Designing a minibinder for an MmcQ/YjbR family protein

The target is an MmcQ/YjbR family DNA-binding protein from Nocardioides pantholopis, or possibly one domain of it.

Target sequence: MAVLDDIRPLGGELERSYEVYVRGRLKFRVGQLVYVAMSIDERTMGFAFPREERAALVASEPEKFAMPSTSDLRFHWVHADLAALDRAEARELVIDAWRLVVPQKLSRAYDLAHPLGPG

Starting binder, 74 residues: NEIARIMIEAIEYLLRRNRNPDIREYLIFALAYLLRYLRHGGEGMSEEERDENRHRIDRMFRILARIMRREERQ

Co-folded model of the target and the binder:
Amino acid sequence: MAVLDDIRPLGGELERSYEVYVRGRLKFRVGQLVYVAMSIDERTMGFAFPREERAALVASEPEKFAMPSTSDLRFHWVHADLAALDRAEARELVIDAWRLVVPQKLSRAYDLAHPLGPG
Amino acid sequence: NEIARIMIEAIEYLLRRNRNPDIREYLIFALAYLLRYLRHGGEGMSEEERDENRHRIDRMFRILARIMRREERQ
């Protein structure tokens, strides 16, 4: 069972990443690109995920993942219930979302510094 | 390329058993991608393209693992 504190340090630790509140919702950004956005109650994590793969992700584990709102369907975006994830799984999803919004050089530099994965 | 061959075997197994349309569409997409990857072997790819393929394949692997676990529960 994951909680916000399991992922929150990543929002400031990943290269070029910072956190910000927008209308009471915590977000992780690289530049102007949001790659994680929390619901107001901080139970639902929206995160960057390739839209061509998200239907399979949701179908594989519908207790964990859900399609985004209709207005967000055109974006590379999907929702997860943090309580349905374990800590390592939640952190992996955040890091993969960050990879989508940074140059591949930064993603590879992360892999070289963490050969066993995010933990 | 050994991981890609293992993934192809898993996809073929799942296509014989899984009836969910969203999963089947993804399995067909993943199969086509992996076969193309193995055929070309990274020839003519820049370092950035190789990194992109690696991350795409890693993500596919994790999605396939989730699908396999669901299939085993059924």

The site spans a largely helical stretch of the target from Phe49 to Phe65 and another from Glu89 to Asp111, mixing acidic, basic and nonpolar side chains. The binder meets it with helices 2 and 3. All structures and binding outcomes here are computed, and none is measured. Each candidate carries swaps in the binder and is compared with the reference, the best design so far.

1. How do His55Gln and Ile63Leu change binding? Prediction: they leave it about as it is. On helix 3, Gln55 keeps histidine's hydrogen bonds to target Gln104 and Ser107 but loses Arg99 and Asp111. Leu63 shifts from target Phe49 and Glu53 to Ala56 and Leu57, and binder Tyr26 loses its hydrogen bond to Glu53. New packing may offset the losses. The starting design remains the reference.

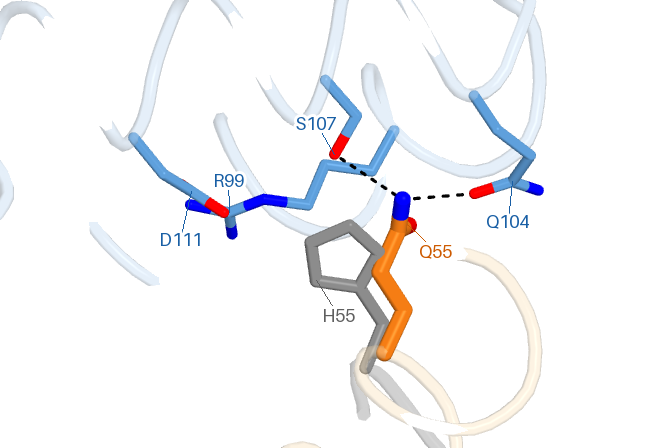
His55Gln beside target Arg99, Gln104, Ser107 and Asp111, with the old side chain gray, the new one orange and target residues blue. Dashes in these pictures mark polar contacts in a single prediction; the description keeps to bonds found in a majority of the models.

2. Do Ile63Val and Arg66Lys reduce binding? Prediction: yes, they reduce it. The shorter Val63 only grazes the target. Lys66 keeps the salt bridges to target Glu61 and Glu89 but trades packing on Phe65 for Leu57. With charge preserved, poorer filling of this patch is a plausible cause.

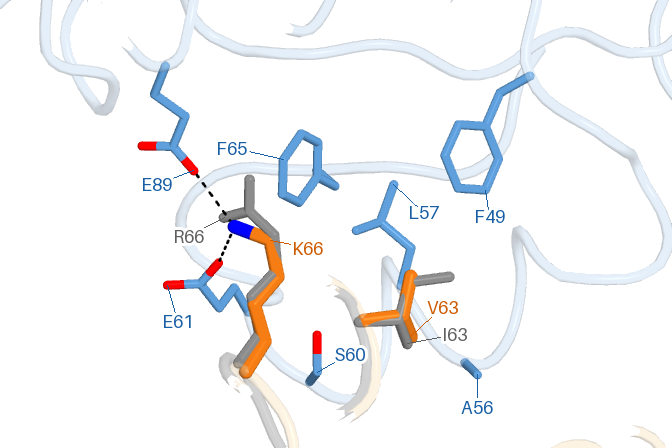
Arg66Lys and Ile63Val with target Phe49, Leu57, Glu61, Phe65 and Glu89.

3. Do Arg62Glu and Arg70His improve complementarity with the target? Prediction: no, binding worsens sharply. Binder Arg62 forms salt bridges with target Glu92 and Asp96, whereas glutamate finds no lasting partner. His70 still rests on target Ser60 and adds a hydrogen bond to its backbone. The charge reversal beside two acids is the likelier culprit.

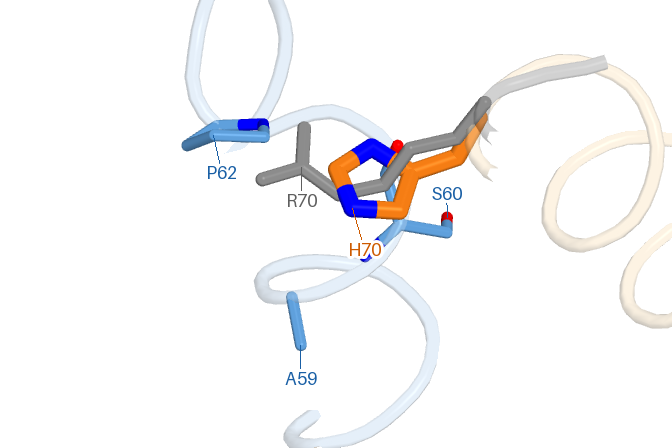
Arg70His near target Ala59, Ser60 and Pro62.

4. Are Tyr26His and Arg59Leu bad news for binding? Prediction: yes, very bad news. In the reference, Tyr26 on helix 2 hydrogen-bonds to target Glu53, while Arg59 on helix 3 forms a salt bridge with it and lies against Phe49 and Pro50. Leucine cannot supply that charge. The candidate cannot be placed confidently, so its contacts are unknown.

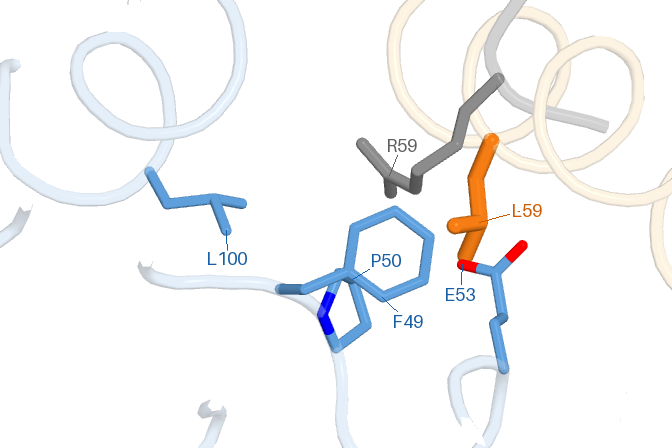
Arg59Leu, laid onto the earlier design's pose, with target Phe49, Pro50, Glu53 and Leu100.

5. Are Tyr26His and His55Gln deleterious to binding? Prediction: yes, strongly so. His26 still touches target Ala56 but neither bonds to nor packs against Glu53. Gln55 behaves as in candidate 1, so suspicion falls on position 26. Candidate 1 loses the tyrosine's hydrogen bond without net cost, suggesting that the larger ring's packing matters.

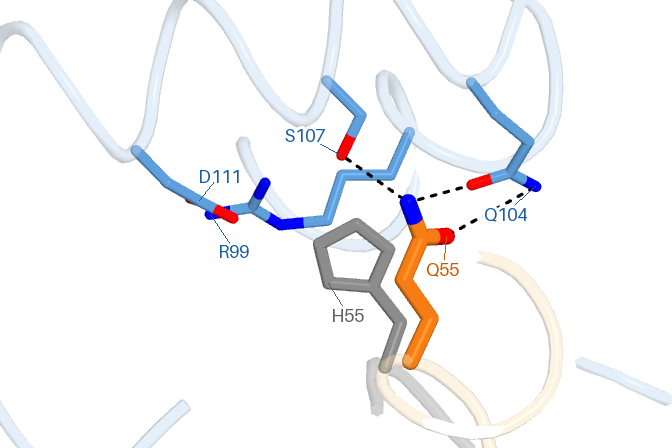
His55Gln with target Arg99, Gln104, Ser107 and Asp111.

6. How do Glu47Met and Arg66Phe change binding? Prediction: they erode it severely. Both replace charged side chains on helix 3 with nonpolar ones, giving up Glu47's salt bridge to target Arg108 and Arg66's to Glu61 and Glu89. No reliable pose emerges, so blaming those lost pairs is an inference.

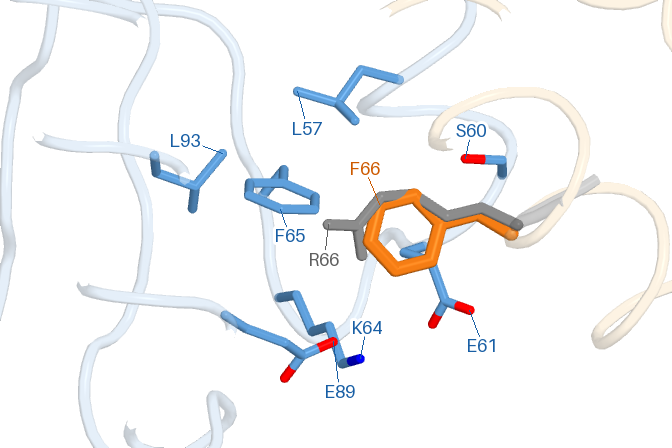
Arg66Phe among target residues including Leu57, Glu61, Phe65 and Glu89.

7. Do Asp51Ser and His55Gln reduce binding? Prediction: no, they increase it. Ser51 gives up aspartate's salt bridge to target Arg108 but gains a hydrogen bond to Gln104. Gln55 makes fewer hydrogen bonds than histidine, keeping the one to Gln104 and the packing on target Arg99. Two neutral polar groups may suit Gln104's amide, though neither swap is tested alone. This candidate becomes the reference.

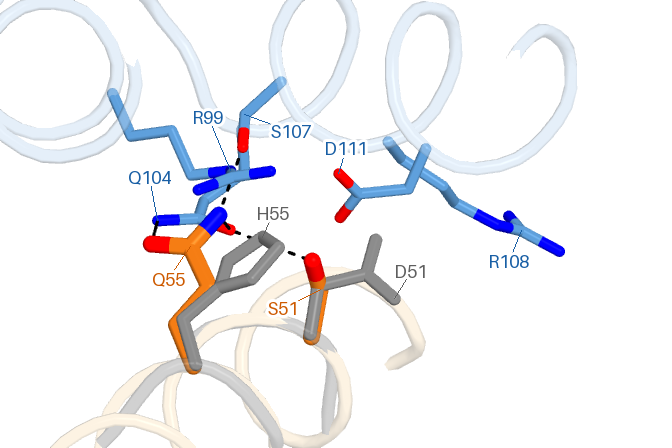
His55Gln and Asp51Ser with target Arg99, Gln104, Ser107, Arg108 and Asp111.

8. Do Glu48Ser and Gln55Asp improve complementarity? Prediction: no, binding worsens. Ser48 hardly reaches target Gln104, which glutamate packs against. Asp55 exchanges its contacts with target Arg99 and Gln104 for a hydrogen bond to Ser107, and brings negative charge near Asp111. Repulsion and lost packing could both contribute.

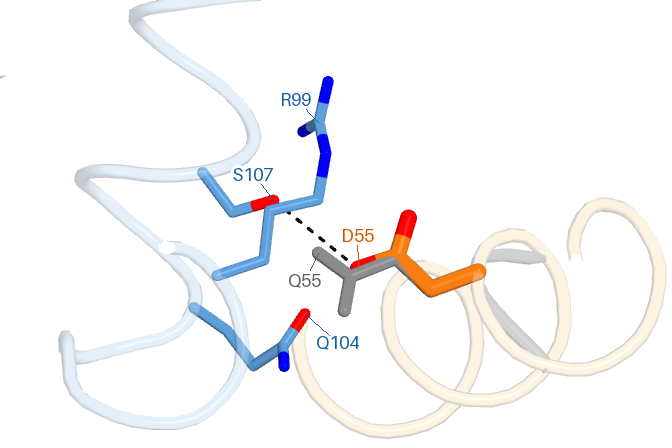
Gln55Asp near target Arg99, Gln104 and Ser107.

9. Are Ser51Gln and Glu52Gln bad news for binding? Prediction: neither good nor bad. Gln51 loses serine's hydrogen bond to target Gln104 but gains one to Asp111, plus packing on Arg108. Gln52 rests on Gln104 as glutamate does, so charge seems dispensable there. The reference stands.

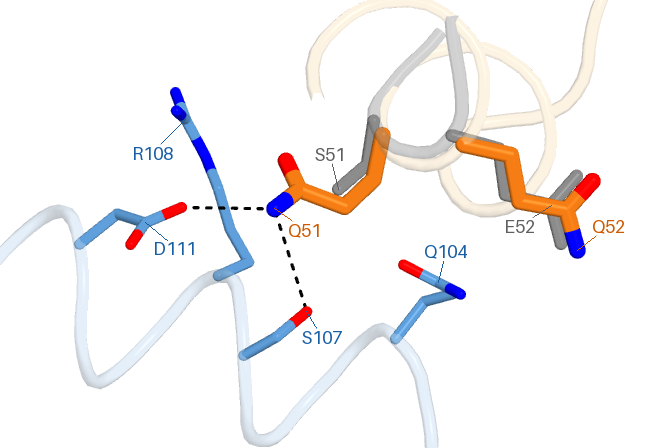
Ser51Gln and Glu52Gln with target Gln104, Ser107, Arg108 and Asp111.

10. Are Glu48Asp and Glu52Pro deleterious to binding? Prediction: yes, they are. Asp48 leaves target Gln104 for a salt bridge with Arg108, while Pro52 almost loses touch with Gln104. Proline lacks the backbone hydrogen a helix needs and may disturb helix 3.

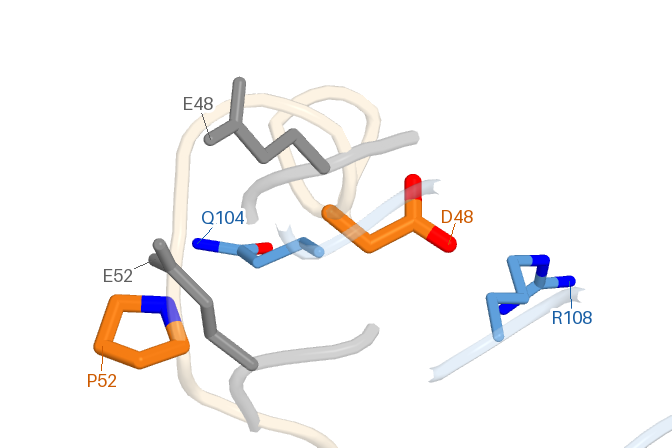
Glu48Asp and Glu52Pro beside target Gln104 and Arg108.

11. How do Glu48Val and Glu52Asp change binding? Prediction: they erode it. Both original glutamates lean on target Gln104. Asp52 hydrogen-bonds to it instead, and Val48 makes no persistent contact. The lost packing may outweigh the new bond, and both replacements favor helices less than glutamate does.

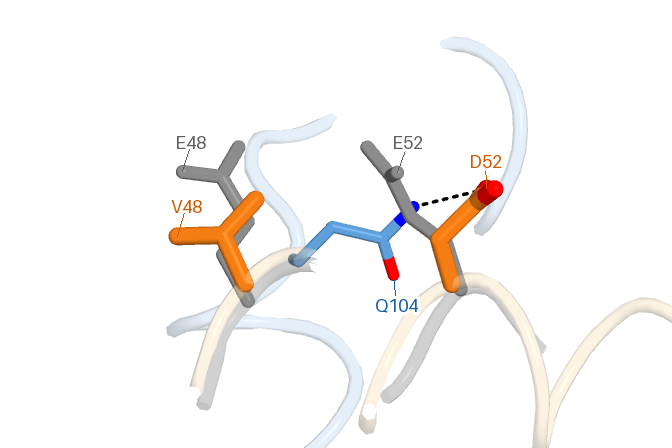
Glu52Asp and Glu48Val beside target Gln104.

12. Do Glu48Asp and Glu52Ala reduce binding? Prediction: no, they increase it. Asp48 keeps the packing on target Gln104, adds Lys105 and forms a salt bridge with Arg108. Ala52 still touches Gln104, and binder Gln55 gains a hydrogen bond to target Asp111. Only position 52 differs from candidate 10, so alanine outperforms proline, probably by supporting the helix. This candidate becomes the reference.

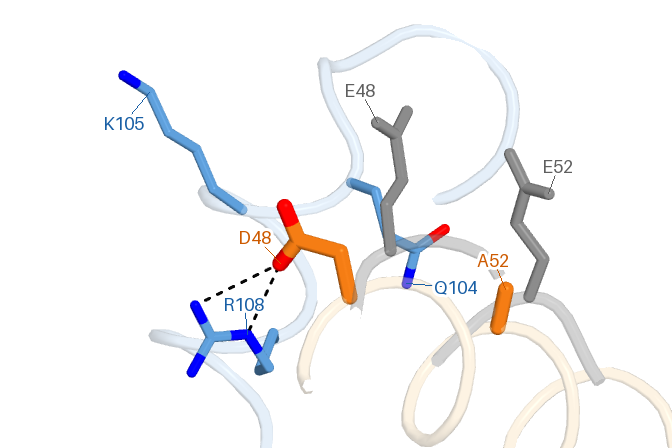
Glu48Asp and Glu52Ala with target Gln104, Lys105 and Arg108.

13. Do Asp22Tyr and Gln55Ala improve complementarity? Prediction: no, binding worsens greatly. On helix 2, Tyr22 touches target Ala55 just as aspartate does. The binder's new alanine, however, loses glutamine's packing on target Arg99 and hydrogen bonds to Gln104, Ser107 and Asp111. That missing network is the likelier explanation.

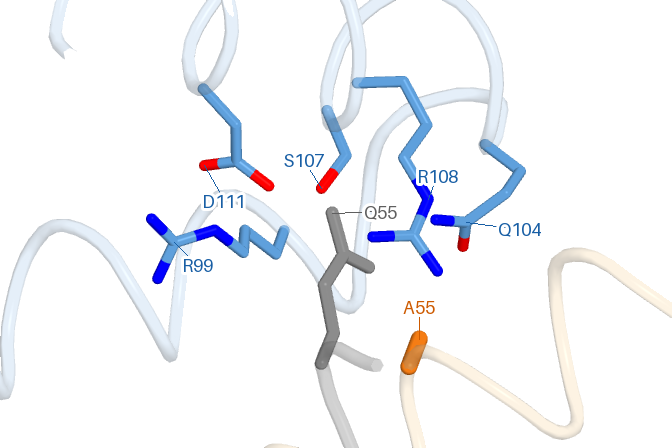
Gln55Ala facing target Arg99, Gln104, Ser107, Arg108 and Asp111.

14. Are Arg36Gln and Ile63Leu bad news for binding? Prediction: yes, bad news. Position 36 on helix 2 stays clear of the target. Leu63 again moves from target Phe49 and Glu53 to Ala56 and Leu57, and binder Arg59 also leaves Phe49. Candidate 1 tolerates a similar shift, so either the changed background or Arg36Gln may matter.

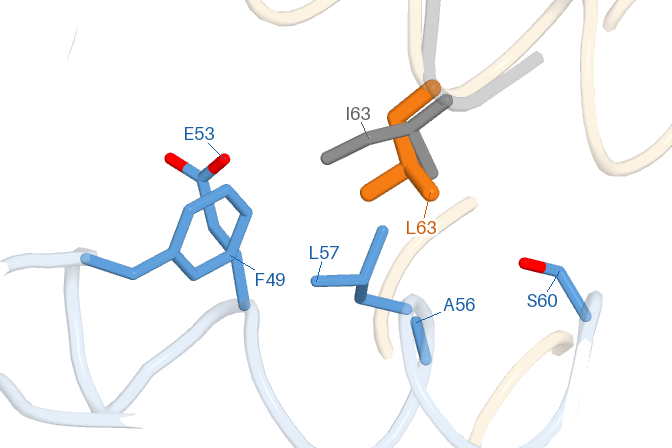
Ile63Leu with target Phe49, Glu53, Ala56, Leu57 and Ser60.

15. Are Glu12Asp and Ile23Phe deleterious to binding? Prediction: yes, severely. Position 12 on helix 1 has no steady target contact. Phe23 on helix 2 keeps isoleucine's packing on target Ala59 and adds Ser60, while binder Arg73 loses a salt bridge to target Glu63. The bulky ring may shift the binder, but these contacts hardly explain so large a drop.

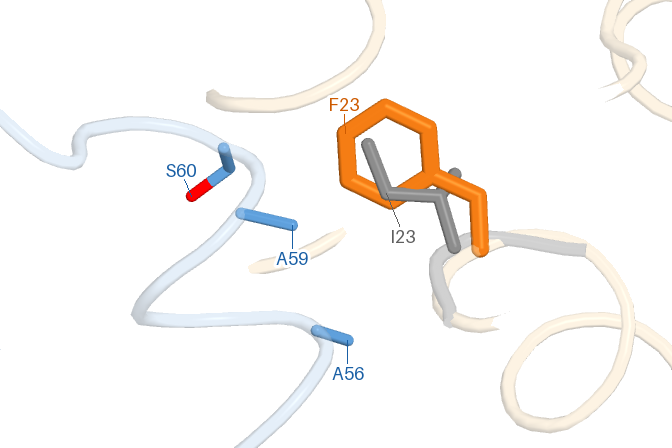
Ile23Phe against target Ala56, Ala59 and Ser60.

16. How do Glu9Arg and Arg70Ser change binding? Prediction: they erode it greatly. Position 9 on helix 1 engages the target neither before nor after. Ser70 merely brushes target Ser60, where arginine packs. Lost reach may contribute, as may the charge reversal within the binder, but the cause is unclear.

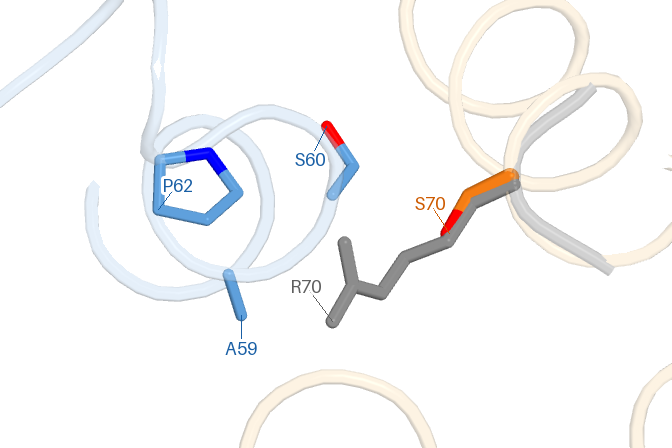
Arg70Ser near target Ala59, Ser60 and Pro62.

17. Do Phe29Asp and Ile67Glu reduce binding? Prediction: yes, drastically. Position 29 on helix 2 has no lasting target contact, and position 67 on helix 3 only skims target Ser60 and, as glutamate, Ala59. Binder Tyr26 and Gln55 lose hydrogen bonds to target Glu53 and Asp111, respectively. Replacing two hydrophobic residues with acids may loosen the binder's own packing.

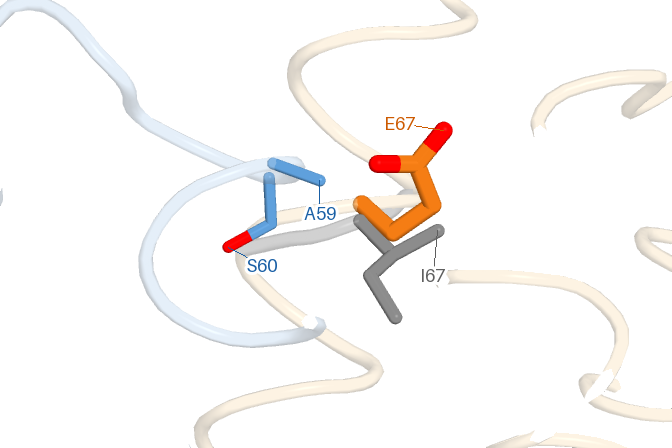
Ile67Glu beside target Ala59 and Ser60.

The best design is candidate 12, carrying Glu48Asp, Asp51Ser, Glu52Ala and His55Gln. It is predicted to bind far better than the start, with a confidently modelled interface.

Final sequence: NEIARIMIEAIEYLLRRNRNPDIREYLIFALAYLLRYLRHGGEGMSEDERSANRQRIDRMFRILARIMRREERQ

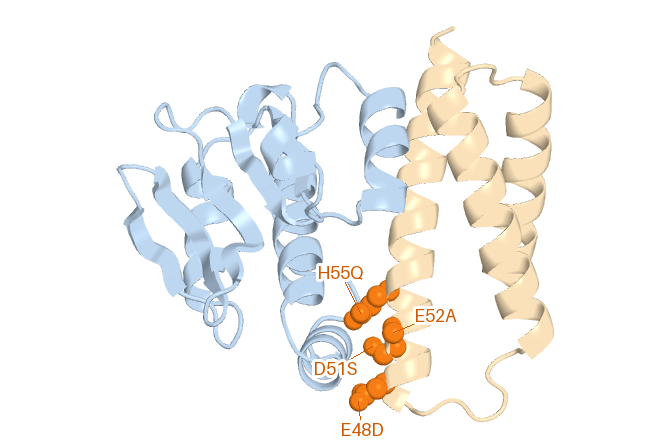
The final complex, with the target pale blue, the binder pale orange and side chains that differ from the start as orange spheres.

What does this target want? Because the swaps come in pairs, single-position preferences are inferences. The predictions favor arginines along helix 3: binder positions 56 and 59 pair with target Glu53, 62 with Glu92, and 66 with Glu61 and Glu89. Near target Gln104 and Arg108, they favor a short acid at binder position 48, a neutral polar residue at 51, alanine at 52 and glutamine at 55. They also favor keeping binder Tyr26 against target Glu53 and Ala56, Ile63 against Phe49, Ile23 against Ala59 and Arg70 against Ser60. Candidates fare worse in the predictions when they put acids at binder positions 55 or 62, strip the side chain from 55, place proline in helix 3, or replace the arginines with nonpolar residues or the hydrophobic Phe29 and Ile67 with acids.